# Reading a minibinder interface on a Haloplanus DUF3883 protein

The binder covers a patch of the Haloplanus DUF3883 domain-containing protein that spans a helix, several strands and their neighbouring loops. This surface mixes charged, polar and hydrophobic side chains.

Target: MTQRHRLSRTERRRLQEDTGDLAETIATDVYAGYNPFVDAEWYDAKRDSGAVLEVKSALSTLANGADGRFRLWREQHEQLLEHDRDGSARYAFVLFDIDGREPVAHLVQKPPAKVGRIIGARGGWGPSGHDSQGEQHKLPIEAIFEDYDS

Starting binder, a helical protein of 66 residues: MTAAELYDRMEDHMSEKQEQRFQVIVLLYVQGLKSGTLTPEEQAEFDEVMAEAKEPMRQALRELGQ

Computed backbone of the complex, before any changes:
Amino acid sequence: MTQRHRLSRTERRRLQEDTGDLAETIATDVYAGYNPFVDAEWYDAKRDSGAVLEVKSALSTLANGADGRFRLWREQHEQLLEHDRDGSARYAFVLFDIDGREPVAHLVQKPPAKVGRIIGARGGWGPSGHDSQGEQHKLPIEAIFEDYDS
Amino acid sequence: MTAAELYDRMEDHMSEKQEQRFQVIVLLYVQGLKSGTLTPEEQAEFDEVMAEAKEPMRQALRELGQ
């Protein structure tokens, strides 16, 4: 289910300081029970139950006018899949729509297996020029937010 | 070569955090730059992200045969 979160003036200022931290804050406010800002290599937030949340963010429109996309990383994904064997892992995708007069974040949760099937159907994992996380996939907005018009 | 190909390749040479900051700063500040209304702090921030993007852009252009 897609959630909407209207950005406050304070949140709009935070967007330019650290988009990922803002996304994590919003996601853990919308999806109850996750403690944010966990110092872990493959997830961002964790419930007392041990369930984990990986928060991915994107802008709806990039500076050049192109549609935004979510950058996912194979190593993180494989760890989320393993943890989700008992249903204990989710992605939260946070899409910032800041072109209009009333900036908003759109949020959806997806299980890692479903995200993996989407990636596989769209060409799978590929190399990146950045060595920090290995292989990546750049997932388009419409693959995650089916009703979104770009 | 298209602009989309350039940006996709350029992004590959940035970390996720670096790329997101670049996109947000450029998107929000470009109008103030054109109108001359950026504060000195905003101007420094814009200059910083543009400087950080130089090498990713150079690498992207080289990889695309430009």
């Amino acid at each position: 289910m897609t959630q909407r979160h209207r950005l406050s003036r304070t949140e709009r200022r935070r967007l330019q300081e650290d988009t990922g931290d803002l996304a994590e804050t919003i996601a853990t406010d919308v999806y109850a029970g996750y403690n944010p800002f966990v110092d872990a290599e493959w997830y961002d937030a964790k419930r007392d139950s041990g369930a984990v949340l990986e928060v991915k963010s994107a802008l709806s429109t990039l500076a050049n006018g192109a549609d935004g996309r979510f950058r996912l990383w194979r190593e993180q994904h494989e760890q989320l899949l393993e943890h989700d064997r008992d249903g204990s892992a989710r992605y939260a995708f946070v899409l910032f729509d800041i072109d209009g007069r009333e900036p908003v974040a759109h949020l959806v949760q997806k299980p890692p297996a479903k995200v993996g099937r989407i990636i596989g159907a769209r060409g799978g994992w590929g190399p990146s020029g950045h060595d920090s996380q290995g292989e990546q996939h750049k997932l388009p907005i419409e693959a995650i937010f089916e009703d979104y018009d770009s | 070569m298209t602009a989309a190909e350039l940006y996709d390749r350029m992004e590959d040479h940035m970390s996720e955090k670096q790329e997101q900051r670049f996109q947000v700063i450029v998107l929000l500040y470009v109008q103030g730059l054109k109108s001359g209304t950026l504060t000195p702090e905003e101007q420094a921030e814009f200059d910083e992200v543009m400087a950080e993007a130089k090498e990713p852009m150079r690498q992207a252009l080289r990889e695309l045969g430009q």

All structures and binding effects here come from prediction, not from experiment. Each variant is built on and compared with the reference, the best design so far. Changes always refer to binder residues.

## Variant 1

Problem: What does E11K, in helix 1, do to binding?

Solution: Predicted binding is weaker. E11 forms salt bridges with target R69, R71 and K138, whereas the variant has no reliable pose. Lysine is probably repelled by this positive cluster.

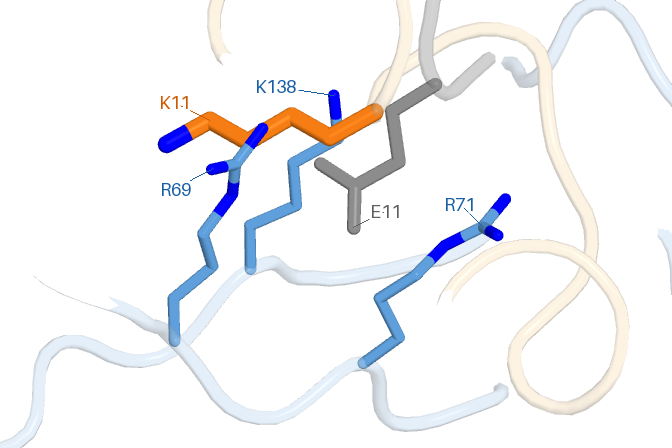
E11K overlaid on the reference pose near target R69, R71 and K138, with the old side chain gray, the new orange and target residues blue. The close-ups each come from a single predicted structure, whose polar contacts are dashed; a bond that most other predictions lack is treated as absent in the text.

## Variant 2

Problem: How do L28I in helix 2 and E45M in helix 3 fare?

Solution: They weaken predicted binding. L28 rests against target Q16, which E45 only grazes. The variant's placement is uncertain, and neither change can be blamed alone.

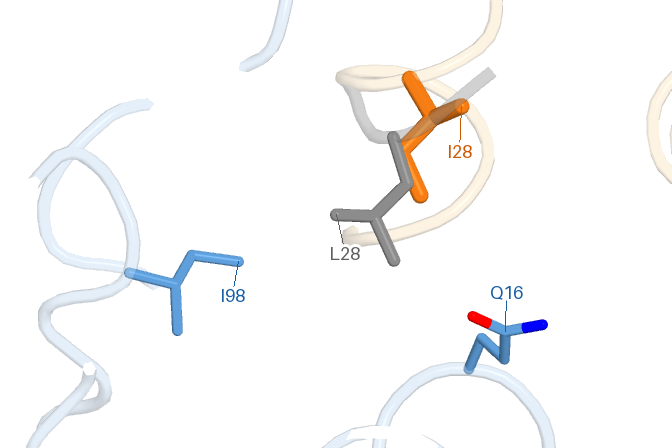
L28I overlaid on the reference pose, with target Q16 and I98.

## Variant 3

Problem: What follows from S15N, in the loop after helix 1, with Q23P in helix 2?

Solution: Binding is predicted to weaken. S15 contacts target R71 and H130, and Q23 contacts target L62 and A63. No dependable pose remains, possibly because proline disrupts the helix.

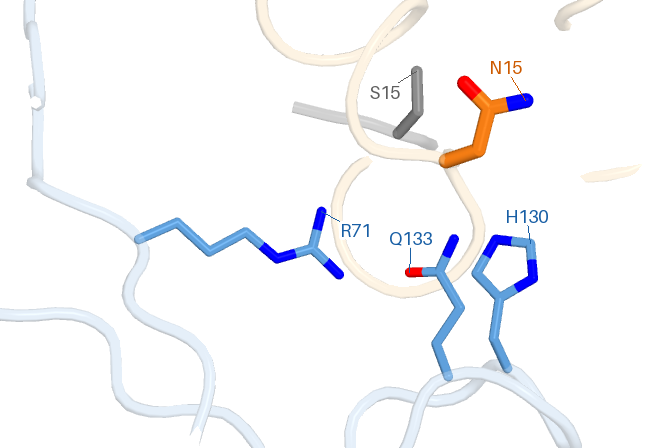
S15N with target R71, H130 and Q133.

## Variant 4

Problem: What is the effect of D12W, at the end of helix 1?

Solution: Modelled binding is weaker. D12 hydrogen-bonds to target Q136, pairs with target K138 and makes backbone bonds to target G129 and H130. The variant docks without confidence; tryptophan may be too bulky here.

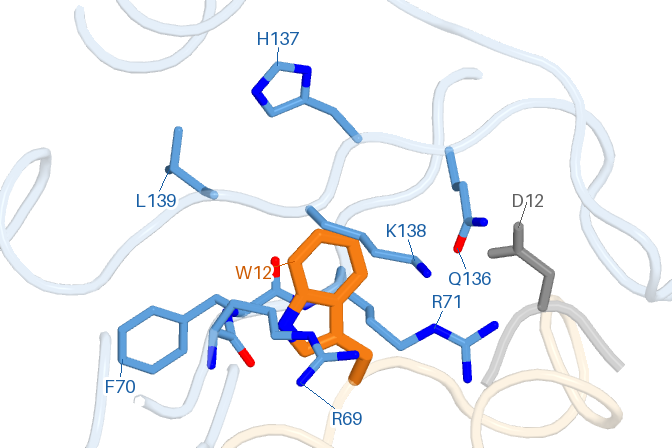
D12W overlaid on the reference pose, with target R69, R71, Q136 and K138.

## Variant 5

Problem: How do V24S, I25V, L28Y and E45D act together?

Solution: The result is weaker predicted binding. All the original residues lie by target Q16, and V24 also packs against target L15 and L59. Serine may give up that hydrophobic fit, but no trustworthy pose shows it.

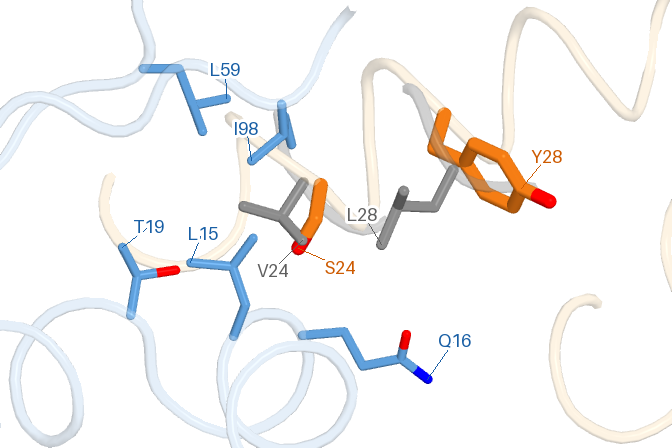
V24S and L28Y overlaid on the reference pose, with target L15, Q16 and L59.

## Variant 6

Problem: What happens with H13F, S15Y, Q20I and L28E?

Solution: Predicted binding weakens. In the reference, H13 meets target G129, S15 target H130, Q20 target T19 and S57, and L28 target Q16. With the variant's pose unresolved, the cause stays open.

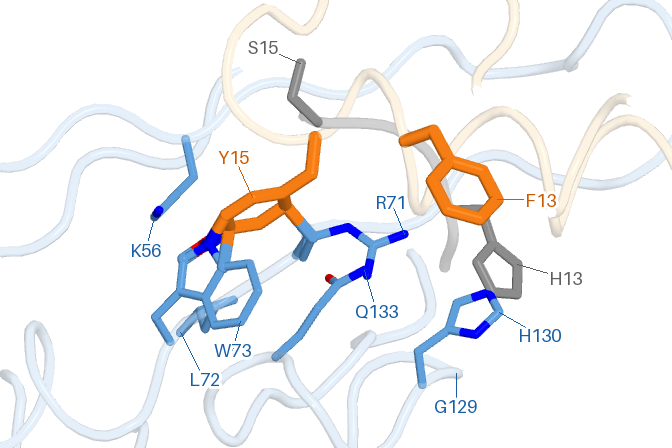
S15Y and H13F with target R71, G129 and H130.

## Variant 7

Problem: What does L27I, in helix 2, do?

Solution: It gives weaker computed binding, with no convincing pose. L27 packs against target A63 and I98. Isoleucine is equally hydrophobic but branches nearer the backbone, so shape probably matters here.

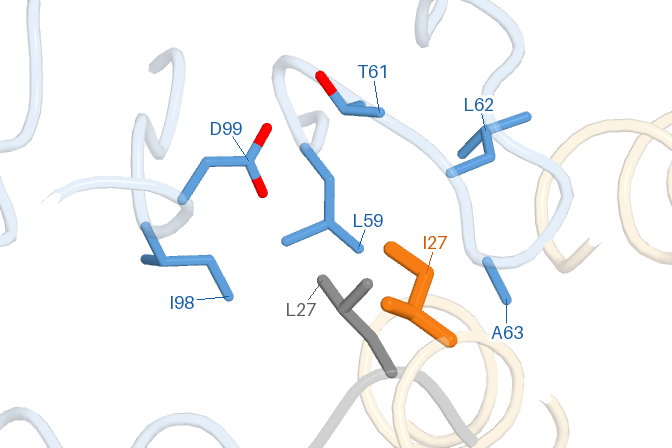
L27I overlaid on the reference pose, with target A63, I98 and D99.

## Variant 8

Problem: How does the combination M14Q, L28D, Y29F and E45Y fare?

Solution: Weaker binding is predicted, and the docking is unreliable. The M14 backbone bonds to target R71, while the other positions border target Q16. Phenylalanine lacks the hydroxyl that lets Y29 hydrogen-bond there, one of several possible costs.

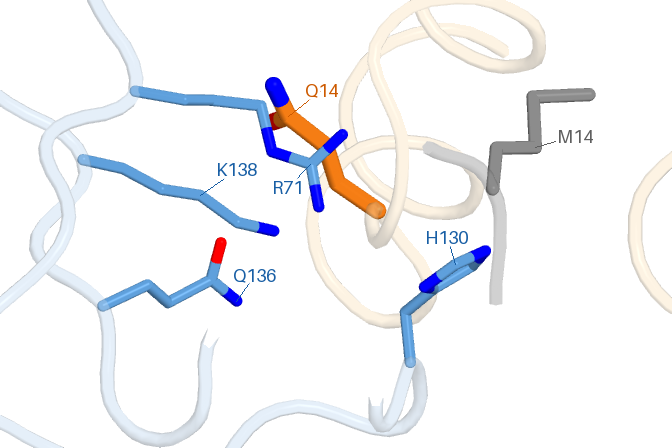
M14Q overlaid on the reference pose, with target R71 and H130.

## Variant 9

Problem: What comes of R9A, Q20F, R21E and L27R?

Solution: Predicted binding is weaker, without a settled pose. R9 and R21 have little or no target contact. Larger residues replacing Q20, beside target T19 and S57, and L27, beside target A63 and I98, may crowd the interface.

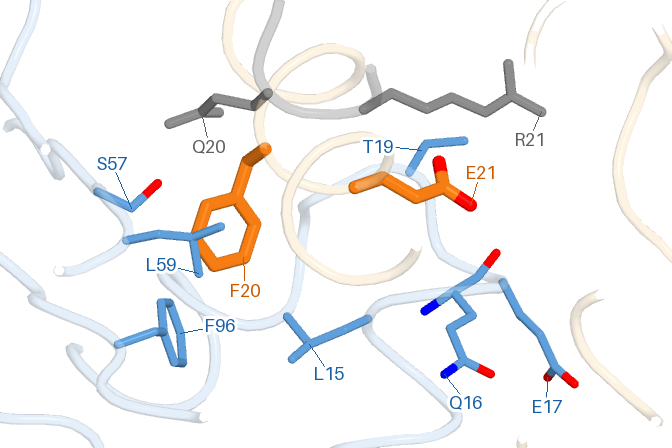
Q20F and R21E with target Q16, T19 and S57.

## Variant 10

Problem: What do D12G and E16K, flanking the binder's first loop, do?

Solution: The pair weakens modelled binding and leaves the pose in doubt. D12 pairs with target K138; E16 pairs with target K56 and hydrogen-bonds to target W73. Losing these acids plausibly hurts on a positive surface.

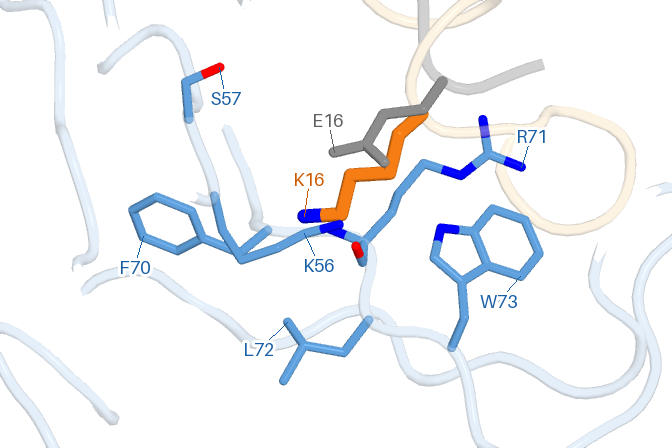
E16K overlaid on the reference pose, with target K56 and W73.

## Variant 11

Problem: What is the outcome of D8G, H13E, V26P and L28M?

Solution: Binding is expected to be weaker. D8 pairs with target R69, while H13, V26 and L28 touch target G129, A63 and Q16, respectively. No credible pose emerges, perhaps because glycine and proline destabilize the helices.

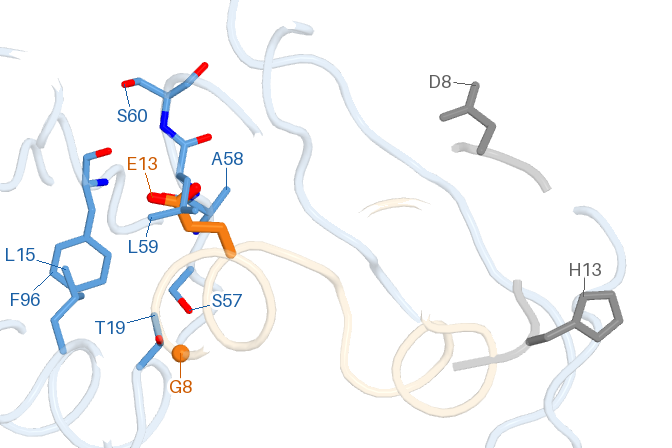
D8G and H13E overlaid on the reference pose, with target L15, T19, S57 and L59.

## Variant 12

Problem: How does L27H, in helix 2, fare?

Solution: Predicted binding is much stronger, and this becomes the reference. Like leucine, histidine packs against target I98, but it also meets target L59 and hydrogen-bonds to target D99 and the target T61 backbone. A compact ring that both packs and bonds seems to suit this partly polar site.

Elsewhere, binder K17 switches from target D18 to D21, and binder L28 reaches target I98. Binder Y7 loses target N64, and binder V24 loses target L59.

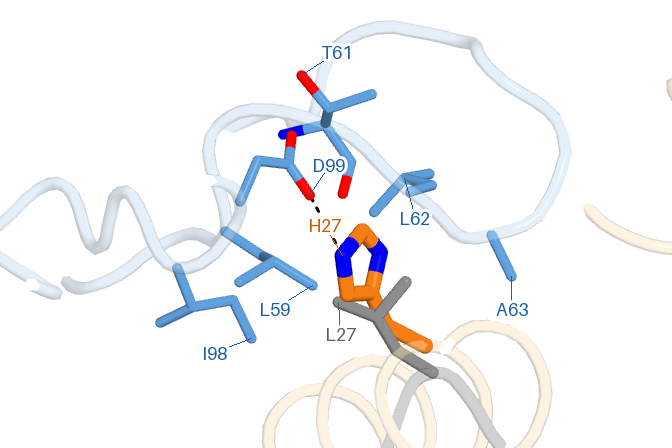
L27H with target L59, T61, I98 and D99.

## Variant 13

Problem: What does L6Y, in helix 1, do?

Solution: It makes predicted binding much weaker, with no reliable pose. L6 has no steady target contact, so the interface offers no explanation. Tyrosine might disturb the binder's own packing.

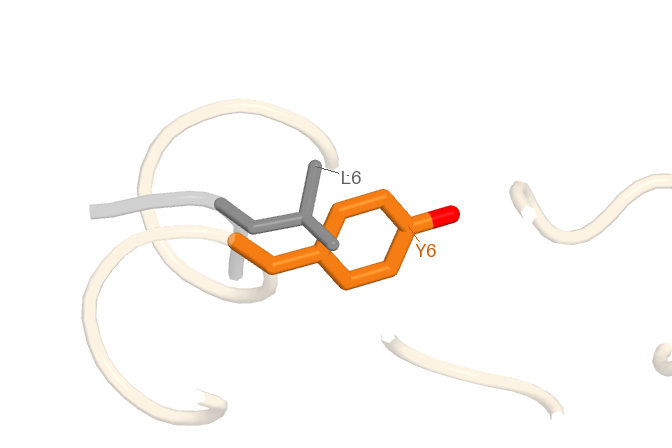
L6Y, with no target residue close enough to draw.

## Variant 14

Problem: What follows from A3D in helix 1 with I25V in helix 2?

Solution: Computed binding is stronger, and both changes carry forward. Position 3 stays off the target, and V25 packs against target Q16 as isoleucine does. Binder E19 gains a salt bridge with target R71, which may help, though neither change accounts for it directly.

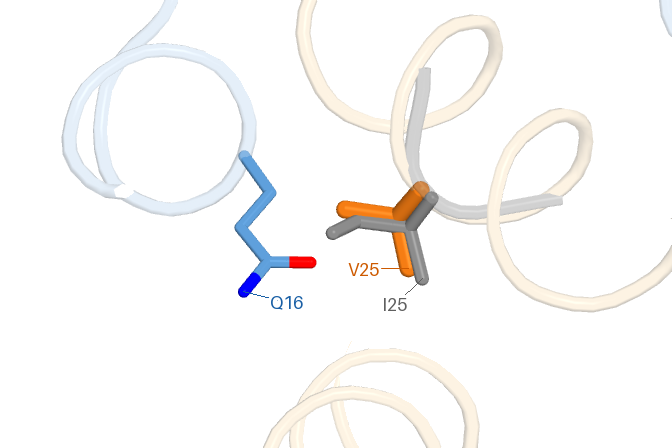
I25V with target Q16.

## Variant 15

Problem: How do E11D and S15G fare together?

Solution: Predicted binding is weaker. D11 keeps the salt bridges to target R69 and K138, and position 15 only brushes the target before and after. The contacts leave the loss unexplained; glycine may loosen the loop.

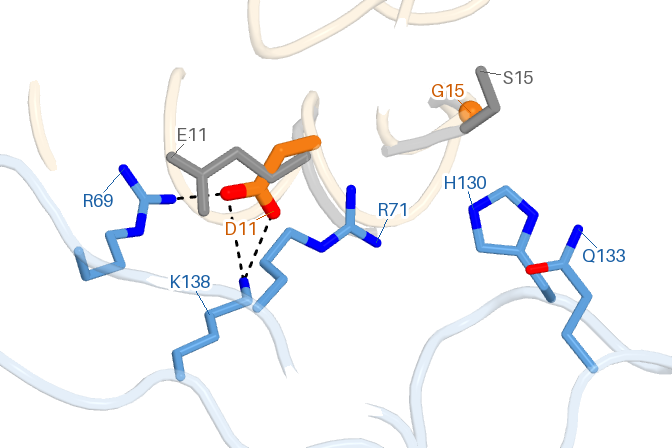
E11D and S15G with target R69, R71, H130 and K138.

## Variant 16

Problem: What do D12L, M14Q, E42R and E45D do?

Solution: Much weaker binding is predicted, with no dependable pose. M14 bonds to target R71, and E42 and E45 lie by target Q16. Leucine cannot reproduce D12's side-chain bonds to target Q136 and K138, a plausible but unisolated cause.

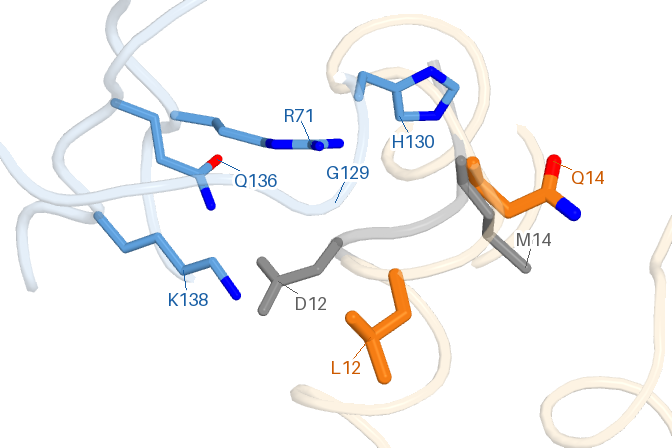
D12L and M14Q overlaid on the reference pose, with target R71, Q136 and K138.

## Variant 17

Problem: What is the effect of E11D, Q20L, E42L and E45N?

Solution: Predicted binding strengthens, making this the reference. D11 retains its salt bridges and now packs against target R71. L20 trades glutamine's hydrogen bond to target S57 for packing across target T19, S57 and A58. N45 hydrogen-bonds to target Q16 and removes a like charge near target E17, while position 42 still only skims the surface. Closer packing and less repulsion may both help, but no change is isolated.

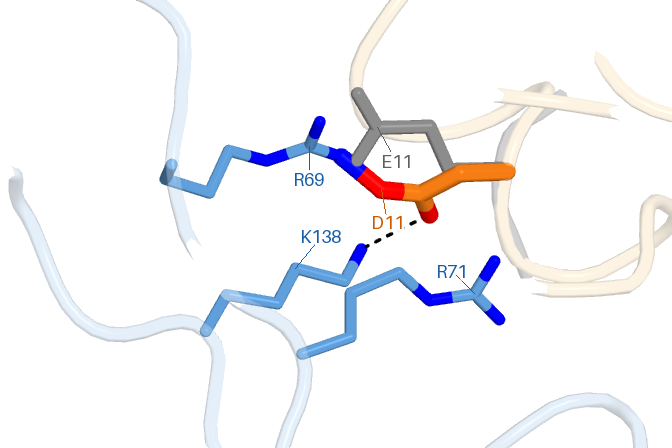
E11D with target R69, R71 and K138.

## Variant 18

Problem: How do D11E, D12N, K17R and R21L fare?

Solution: Predicted binding is essentially unchanged, so the reference stays. E11 keeps the salt bridges, and N12 bonds to target K138 in place of H130 and Q136. R17 adds pairing with target D18 and E24, while L21 loses hydrogen bonds to the backbone of target Q16 and E17. Gains and losses may cancel.

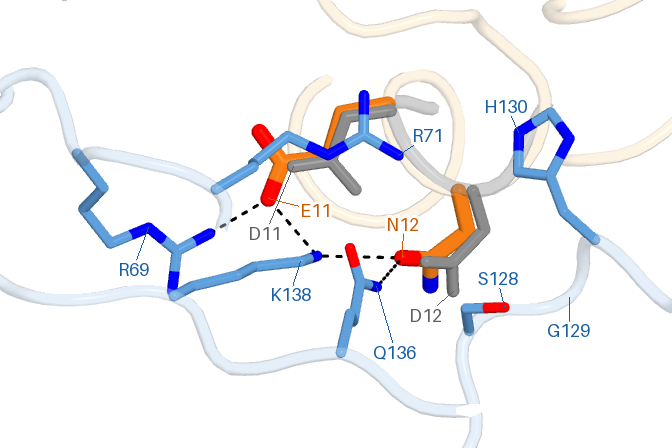
D12N and D11E with target R69, R71, Q136 and K138.

## What this target wants

Variant 17 is the best design, with a confidently modelled interface and much stronger predicted binding than the start. It carries A3D, E11D, Q20L, I25V, L27H, E42L and E45N.

Final binder: MTDAELYDRMDDHMSEKQELRFQVVVHLYVQGLKSGTLTPELQANFDEVMAEAKEPMRQALRELGQ

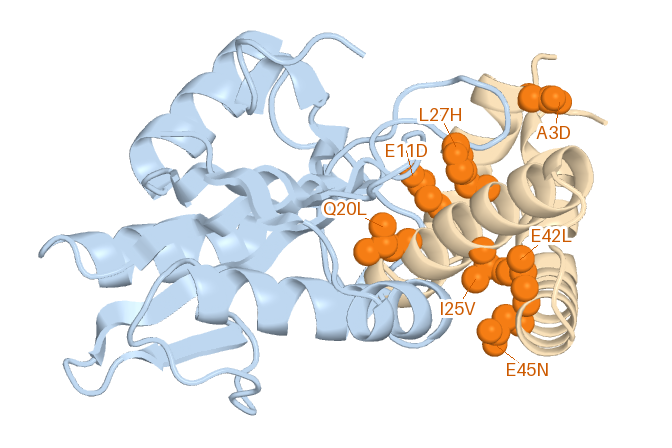
The final complex, with the target pale blue, the binder pale orange and changed side chains as orange spheres.

The predictions favor acidic binder residues at 8, 11, 16 and 19, facing the positive patch of target K56, R69, R71 and K138. Either aspartate or glutamate serves at 11. Position 12 appears to suit a small polar side chain, aspartate or perhaps asparagine.

Along helix 2, the clearest preference is histidine at 27, which packs against target L59 and I98 while bonding to target T61 and D99. The best design also has aliphatic residues at 20, 24, 25 and 28, a positive residue at 17 facing target D21, and neutral, polar N45 beside target Q16, although these lack individual support.

The predictions argue against lysine at 11, tryptophan at 12, isoleucine at 27 and tyrosine at 6, even though position 6 lies off the interface. Proline in helix 2 and glycine at 8, 12 or 15 also look unfavorable, though they appear only alongside other changes.